Target, an AbfB domain-containing protein from Actinoplanes: MSLSSANAAGRYVTAPGGYVLLTAVGPDDPVAARRQATFQVVAGLNDRTCFSFRSADGRYLRHASWRLRLNPSDGSALFRGDATFCPQAGQPAGSVLLESSNYPGWFLRHRGDELWVDQFDGSPGFRADGSFLVRPALAD

Starting nanobody: EVKLVESGGGLVQPGGSLRLSCAASGSISSFLSMGWYRQTPGKQRDLVADIFSNGNTRYGDSVKGRFTISRDNTKNTVYLQMNSLKPEDTAVYYCYGLSLSGNEYWGQGTQVTVSS

Predicted complex (target, then binder):
């Protein structure tokens, strides 16, 4: 599966390295670029009613110092919490907000091209930046 | 491979109630959300309600307070309780599922008609 921004069309959550970015990715891009936007959803490492996002090489999306990163699990309770996200209704319809399991009230959002976990401030702008579309994988 | 089967539609008078059911076949443990959309002729499908795997819900503005979505995890079934029905609720109601793989699934639709 992939995650696209609901307010930035054609831009996807990508992990070209240890940091996660919101970048333009299309079907004509190289396989390596499309793989960087491709994740497997698994039962949340900290809460099985929520989700964790695993890359093909076995690393996980997780927040650290509030920045979203792609890191291998160290097996700790802290890592499991950092890597678990709980769904809420986004805007528009069909989109999802992703709340941090270990910091309730804090949500995944983009700041320009960067992905952060920030405290929800009640604004429409925050909700728009935090709303993602769950889409089919861009690569195998 | 997953199929969604709606039931419970029909004709009802204004102020009446109906309960829609959506049963999923196959492996449903991979759904992020399930819910209901409705469509009138010549219009796009509109969200009525959905429910996420963790129990969080969303309602369309025109149905909030009158409709209730619920799920039975043991039966992989989602219910829509529709109360205080109005003529503007007349539509085809579609069950909808969004998988964790990002695939969308639609039922065949069930007609709800609210008429005096």
């Amino acid at each position: 599966m992939s995650l696209s921004s609901a307010n930035a069309a054609g831009r996807y959550v990508t992990a070209p390295g240890g940091y996660v970015l919101l970048t333009a990715v299309g079907p004509d891009d190289p396989v390596a670029a499309r793989r960087q936007a491709t994740f497997q959803v698994v039962a949340g490492l900290n809460d099985r009613t929520c989700f964790s996002f695993r890359s093909a090489d076995g690393r996980y999306l997780r927040h650290a110092s509030w920045r979203l990163r792609l890191n291998p699990s160290d097996g700790s309770a802290l890592f499991r919490g950092d890597a678990t996200f709980c769904p809420q209704a986004g805007q528009p319809a069909g989109s999802v907000l992703l709340e941090s399991s270990n910091y309730p009230g804090w949500f995944l959002r983009h700041r320009g091209d960067e992905l952060w976990v920030d405290q929800f401030d009640g604004s429409p702008g925050f909700r728009a930046d935090g709303s993602f579309l769950v889409r089919p994988a861009l690569a195998d | 491979e997953v199929k969604l089967v709606e039931s419970g539609g029909g004709l009802v008078q204004p102020g009446g109630s109906l309960r829609l059911s959506c049963a999923a076949s196959g492996s449903i443990s991979s759904f992020l959300s399930m819910g209901w959309y409705r469509q009138t002729p010549g219009k796009q499908r509109d969200l009525v309600a959905d429910i996420f795997s963790n129990g969080n819900t969303r309602y369309g503005d025109s149905v909030k307070g009158r409709f209730t979505i619920s799920r039975d995890n043991t039966k992989n079934t989602v219910y829509l309780q529709m109360n205080s029905l109005k003529p503007e609720d007349t539509a085809v109601y579609y069950c909808y599922g969004l998988s964790l793989s990002g695939n969308e699934y639609w039922g065949q639709g069930t007609q709800v008609t609210v008429s005096s």

The site combined target strands carrying V41, F51, P87 to A89, V96 and V134 with loops carrying T49 and A93. The nanobody, numbered sequentially, met it with L32 in CDR1, framework L47, F52, N54, N56 and R58 in CDR2, and L100 in CDR3. All structures and binding changes were computational predictions, unconfirmed by measurement. Each mutant was compared with the baseline, the best design up to that point.

Changing R to I at position 58 gave a large predicted loss. The arginine had lain against target A89 and hydrogen-bonded to the backbone of target G90. Isoleucine kept only the A89 contact, and its short, branched side chain may have suited this spot poorly.

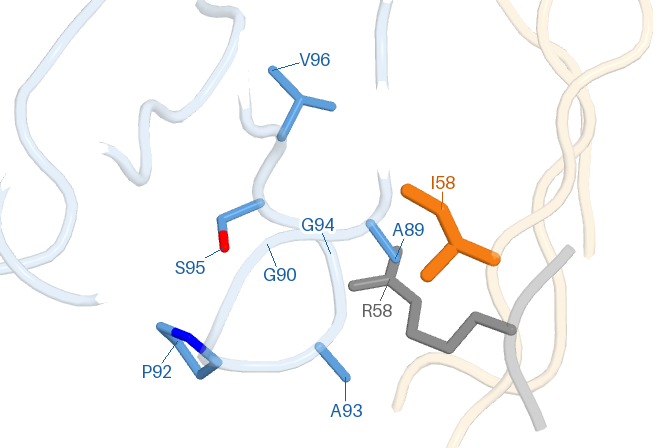
R to I at position 58 near target A89 and G90, with the old side chain gray, the new one orange and target residues blue. In every panel, a dashed line is a polar contact in that particular model; the text counts only contacts that most of the models share.

The mutant with G to S at position 102, in CDR3, ranked far worse. Glycine had only grazed target V134, R135 and P136, and with serine the nanobody could not be placed reliably. The loop may need glycine's flexibility or lack of bulk.

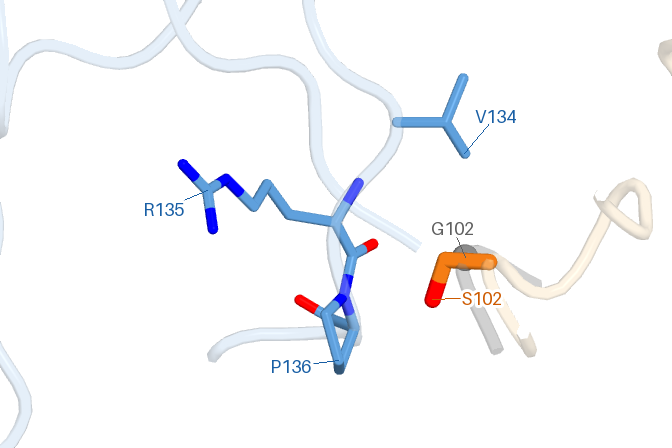
G to S at position 102, beside target V134, R135 and P136.

With F to W at position 52, the nanobody was expected to be a much weaker binder. Phenylalanine had covered target P87, Q88, A89 and V96. Tryptophan yielded no dependable binding geometry, suggesting a close fit that a different ring shape disrupted.

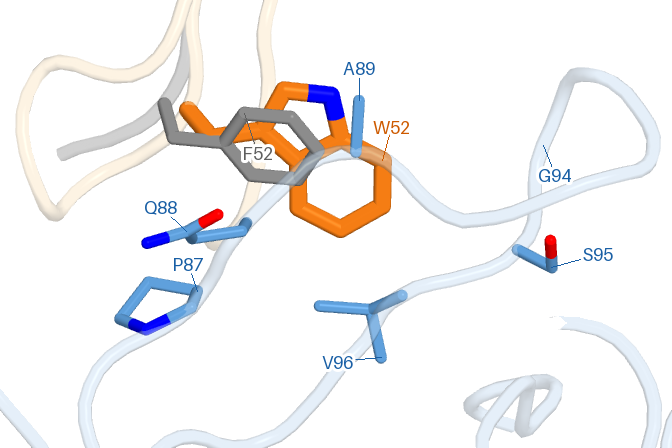
F to W at position 52, overlaid on the baseline pose, with target P87, Q88, A89 and V96.

Changing R to Y at position 58 was predicted to stabilize the complex, and this mutant became the baseline. Like isoleucine, tyrosine kept the target A89 contact and gave up the G90 hydrogen bond, so that bond was dispensable. Binder S53 gained a hydrogen bond to the target T49 backbone and binder L98 reached target V134, while binder F52 left target V96. The flat ring may have seated the nanobody more favorably.

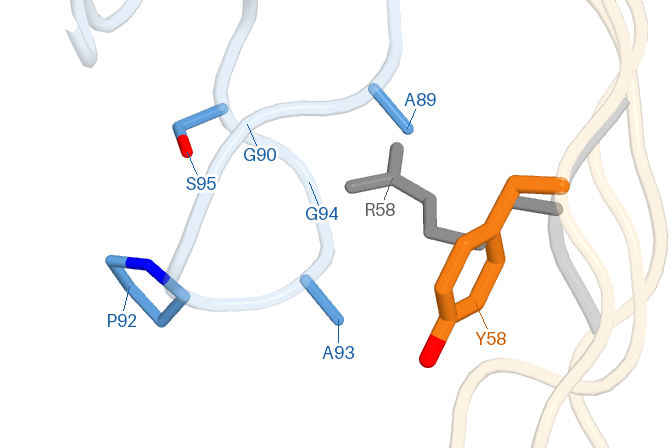
R to Y at position 58, near target A89, G90 and A93.

Combining S to A at position 53 with G to A at position 102 weakened the modelled interaction. A53 lacked the hydroxyl that had bonded to target T49 and only brushed T49 and F51. A102 pressed against target V134, R135 and P136. The effects of the two edits could not be separated.

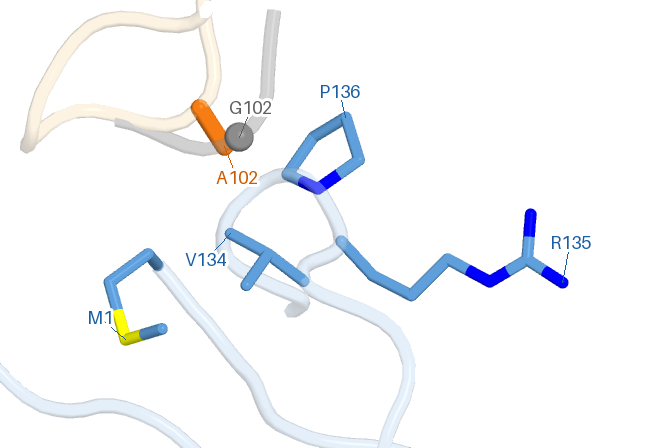
G to A at position 102, with target M1, V134, R135 and P136.

F to N at position 52, together with G to E at position 102, ranked far worse. No reliable pose emerged. The pair removed the ring lying on target P87 to A89 and introduced a charge near target V134 to P136, and either could have been responsible.

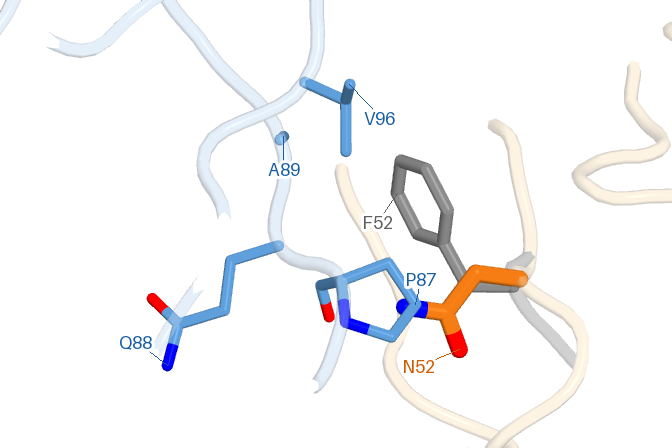
F to N at position 52, overlaid on the baseline pose, with target P87, Q88, A89 and V96.

The edit L to Y at position 100 was predicted to destabilize the complex substantially. Tyrosine lay against target V41 and F51 just as leucine had, so the contacts did not explain the result. A rigid ring with a hydroxyl may fit this nonpolar patch less well.

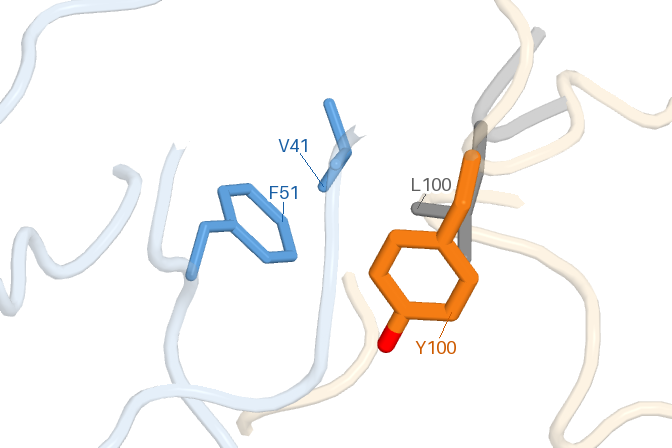
L to Y at position 100, with target V41 and F51.

For L to R at position 32, the predicted loss was large. Leucine had rested on target F51 and V134, whereas the arginine mutant had no trustworthy pose. Burying a charge against these hydrophobic residues was probably costly.

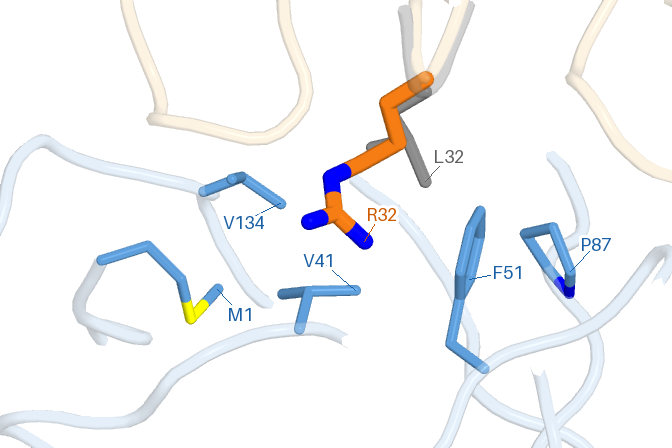
L to R at position 32, overlaid on the baseline pose, with target V41, F51 and V134.

The mutant carrying N to H at position 56 and G to E at position 102 was expected to bind much more weakly. It could not be positioned with confidence. N56 had hydrogen-bonded to the target P87 backbone, but histidine could not be singled out, since position 102 had already proved sensitive.

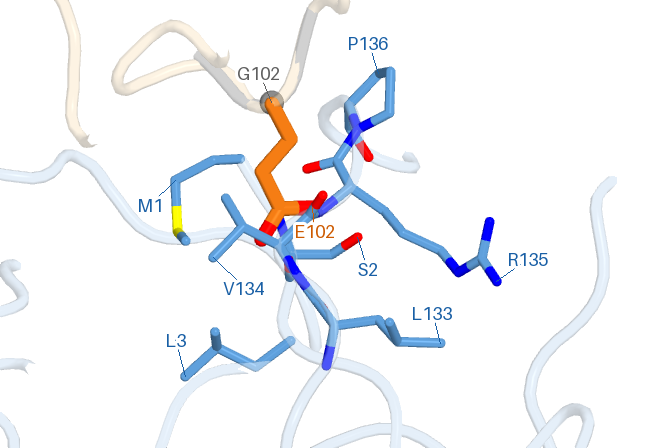
G to E at position 102, overlaid on the baseline pose, with target M1, V134, R135 and P136.

With F to S at position 52 and N to F at position 54, the modelled interaction became far weaker and the pose uncertain. Serine removed the ring covering target P87 to A89. N54 had touched target T49 and P87 and hydrogen-bonded to the P87 backbone, which a phenylalanine side chain cannot do. Either edit might have sufficed.

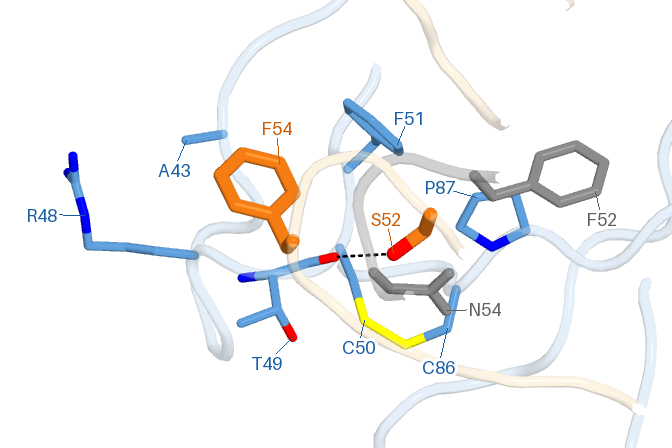
N to F at position 54 and F to S at position 52, near target T49, F51 and P87.

Changing N to D at position 56 ranked far worse. Aspartate resembles asparagine in shape but cannot donate a hydrogen bond, and the bond to the target P87 backbone disappeared. So did the bonds from binder S53 and N54, and the contact of binder L100 with target V41. Binder Y37 gained contacts with target A93 and G94, and binder F52 with target V96, without compensating. The N56 amide thus appeared to help anchor CDR2.

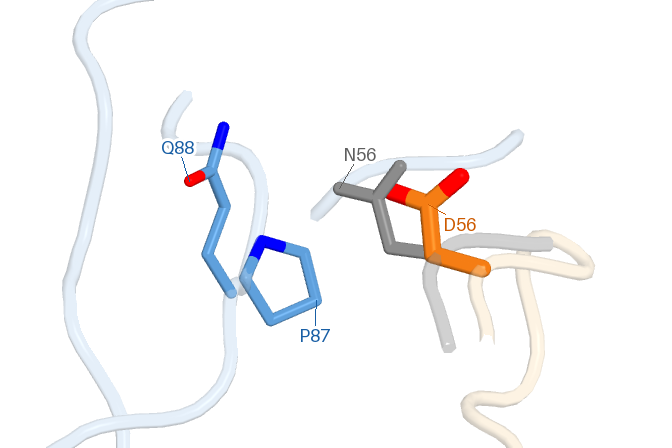
N to D at position 56, beside target P87 and Q88.

The edit S to P at position 53 brought a predicted gain and was carried forward. Proline traded the hydrogen bond to target T49 for packing against target F51. Binder N54 now formed a backbone-to-backbone hydrogen bond with T49, and binder F52 regained target V96. Proline may have held the loop in a suitable shape while adding nonpolar surface.

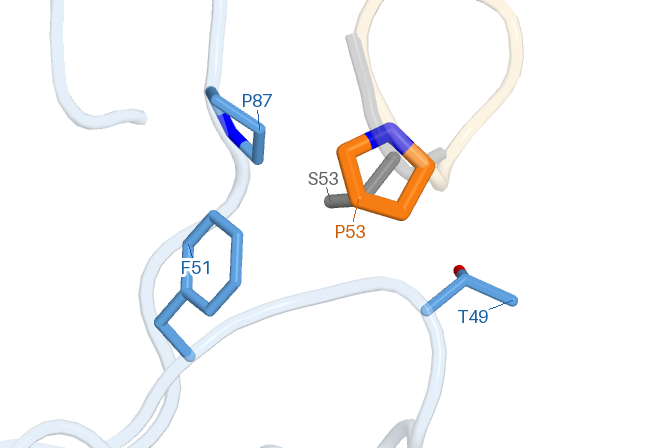
S to P at position 53, with target T49, F51 and P87.

G to V at position 102 was predicted to destabilize the complex. Valine sat against target M1, V134, R135 and P136, which glycine had merely skimmed, and binder L32 reached target V41. The added contact brought no benefit, consistent with a loop that preferred glycine. Size alone was not the explanation, as the smaller serine had cost more in an earlier baseline.

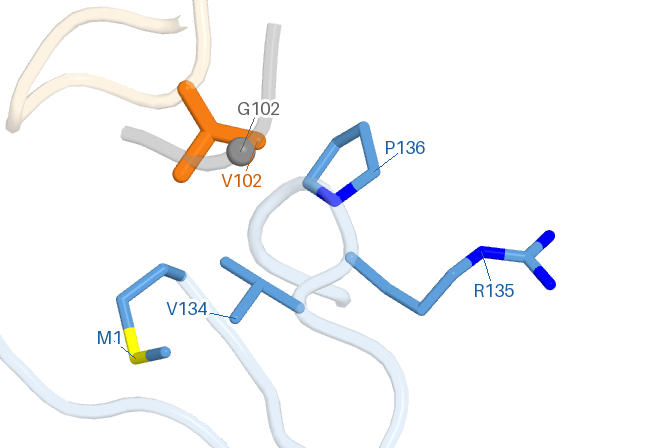
G to V at position 102, with target M1, V134, R135 and P136.

With L to F at position 32 and E to K at position 104, the nanobody was expected to be a stronger binder, and both edits entered the baseline. F32 kept target F51 and V134 and extended to V96. Position 104, in CDR3, made no persistent target contact with either residue. Fuller hydrophobic packing was a plausible cause, but the charge reversal may also have contributed.

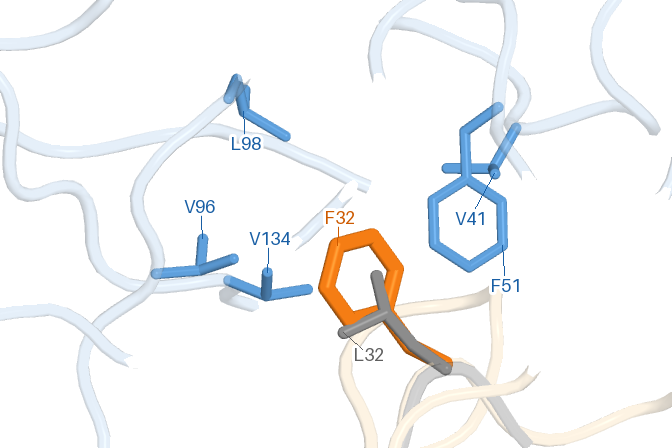
L to F at position 32, with target F51, V96 and V134.

Changing F to W at position 32 ranked worse. Tryptophan retained the phenylalanine's contacts and also reached target V41, F53 and L98. The wider coverage did not account for the outcome, though the bulkier ring may have crowded the patch.

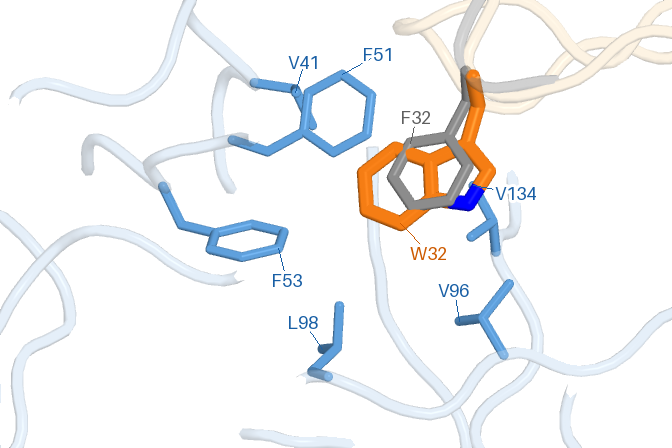
F to W at position 32, with target V41, F51, F53, V96, L98 and V134.

The modelled interaction weakened with L to A at position 100. Alanine lost leucine's packing on target V41 and F51 and came only lightly against target M1 and V41. Taken with the tyrosine mutant, this suggested a preference for a medium-sized aliphatic side chain.

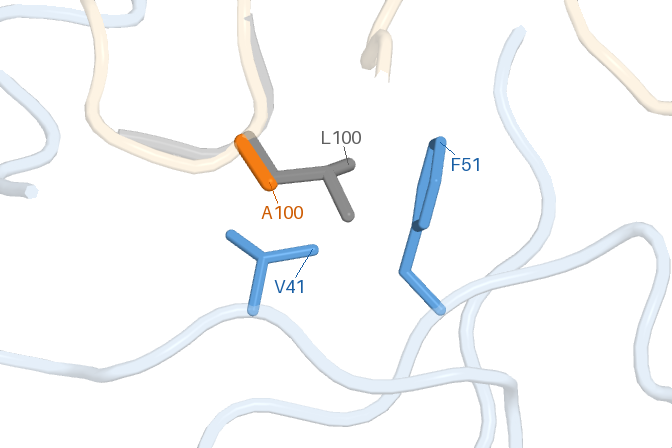
L to A at position 100, with target V41 and F51.

S to A at position 101 left predicted binding essentially unchanged, and serine was retained. Both residues only grazed target M1, R135, P136 and A137, so the hydroxyl of this CDR3 residue apparently contributed little.

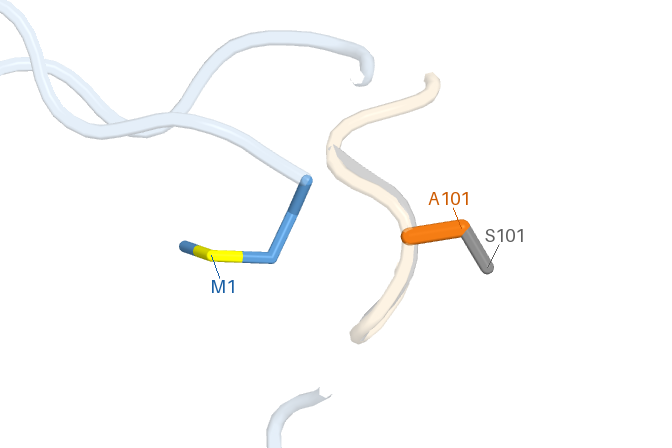
S to A at position 101, near target M1.

The best design carried L to F at position 32, S to P at position 53, R to Y at position 58 and E to K at position 104. It ranked far better than the starting nanobody, and its interface was modelled with confidence.

Final nanobody: EVKLVESGGGLVQPGGSLRLSCAASGSISSFFSMGWYRQTPGKQRDLVADIFPNGNTYYGDSVKGRFTISRDNTKNTVYLQMNSLKPEDTAVYYCYGLSLSGNKYWGQGTQVTVSS

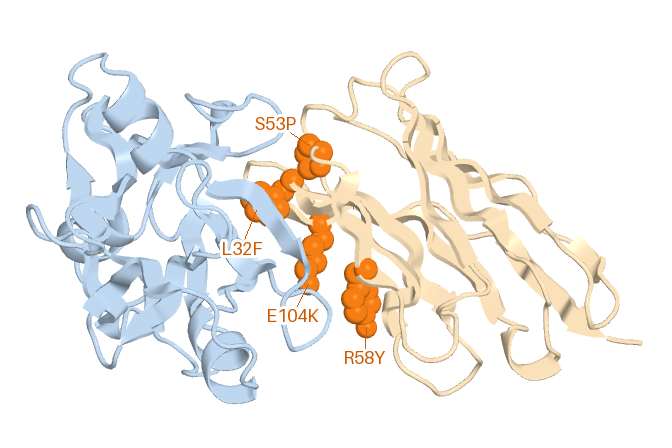
The final complex, with the target pale blue, the nanobody pale orange and the side chains that differ from the start as orange spheres.

Overall, the predictions favored well-fitted nonpolar side chains on the target's hydrophobic patch: phenylalanine at binder position 32 against F51, V96 and V134, proline at 53 against T49 and F51, and leucine at 100 against V41 and F51. Along the target's P87 to A89 strand, they favored phenylalanine at 52 and tyrosine at 58, which also reached target A93 in the final design. Binder N54 and N56 supplied hydrogen bonds to the target P87 backbone, although only N56 was tested alone. Binder L47 and L98 added packing on target A93 and V134, respectively, but were never varied.

The predictions disfavored arginine at binder position 32, tryptophan at 32 or 52, aspartate at 56, isoleucine at 58, and tyrosine or alanine at 100. Every mutant that replaced binder G102 ranked worse, even though that glycine scarcely met the target. Shape and retained hydrogen bonds to P87 appeared to matter more than simply touching more of the surface.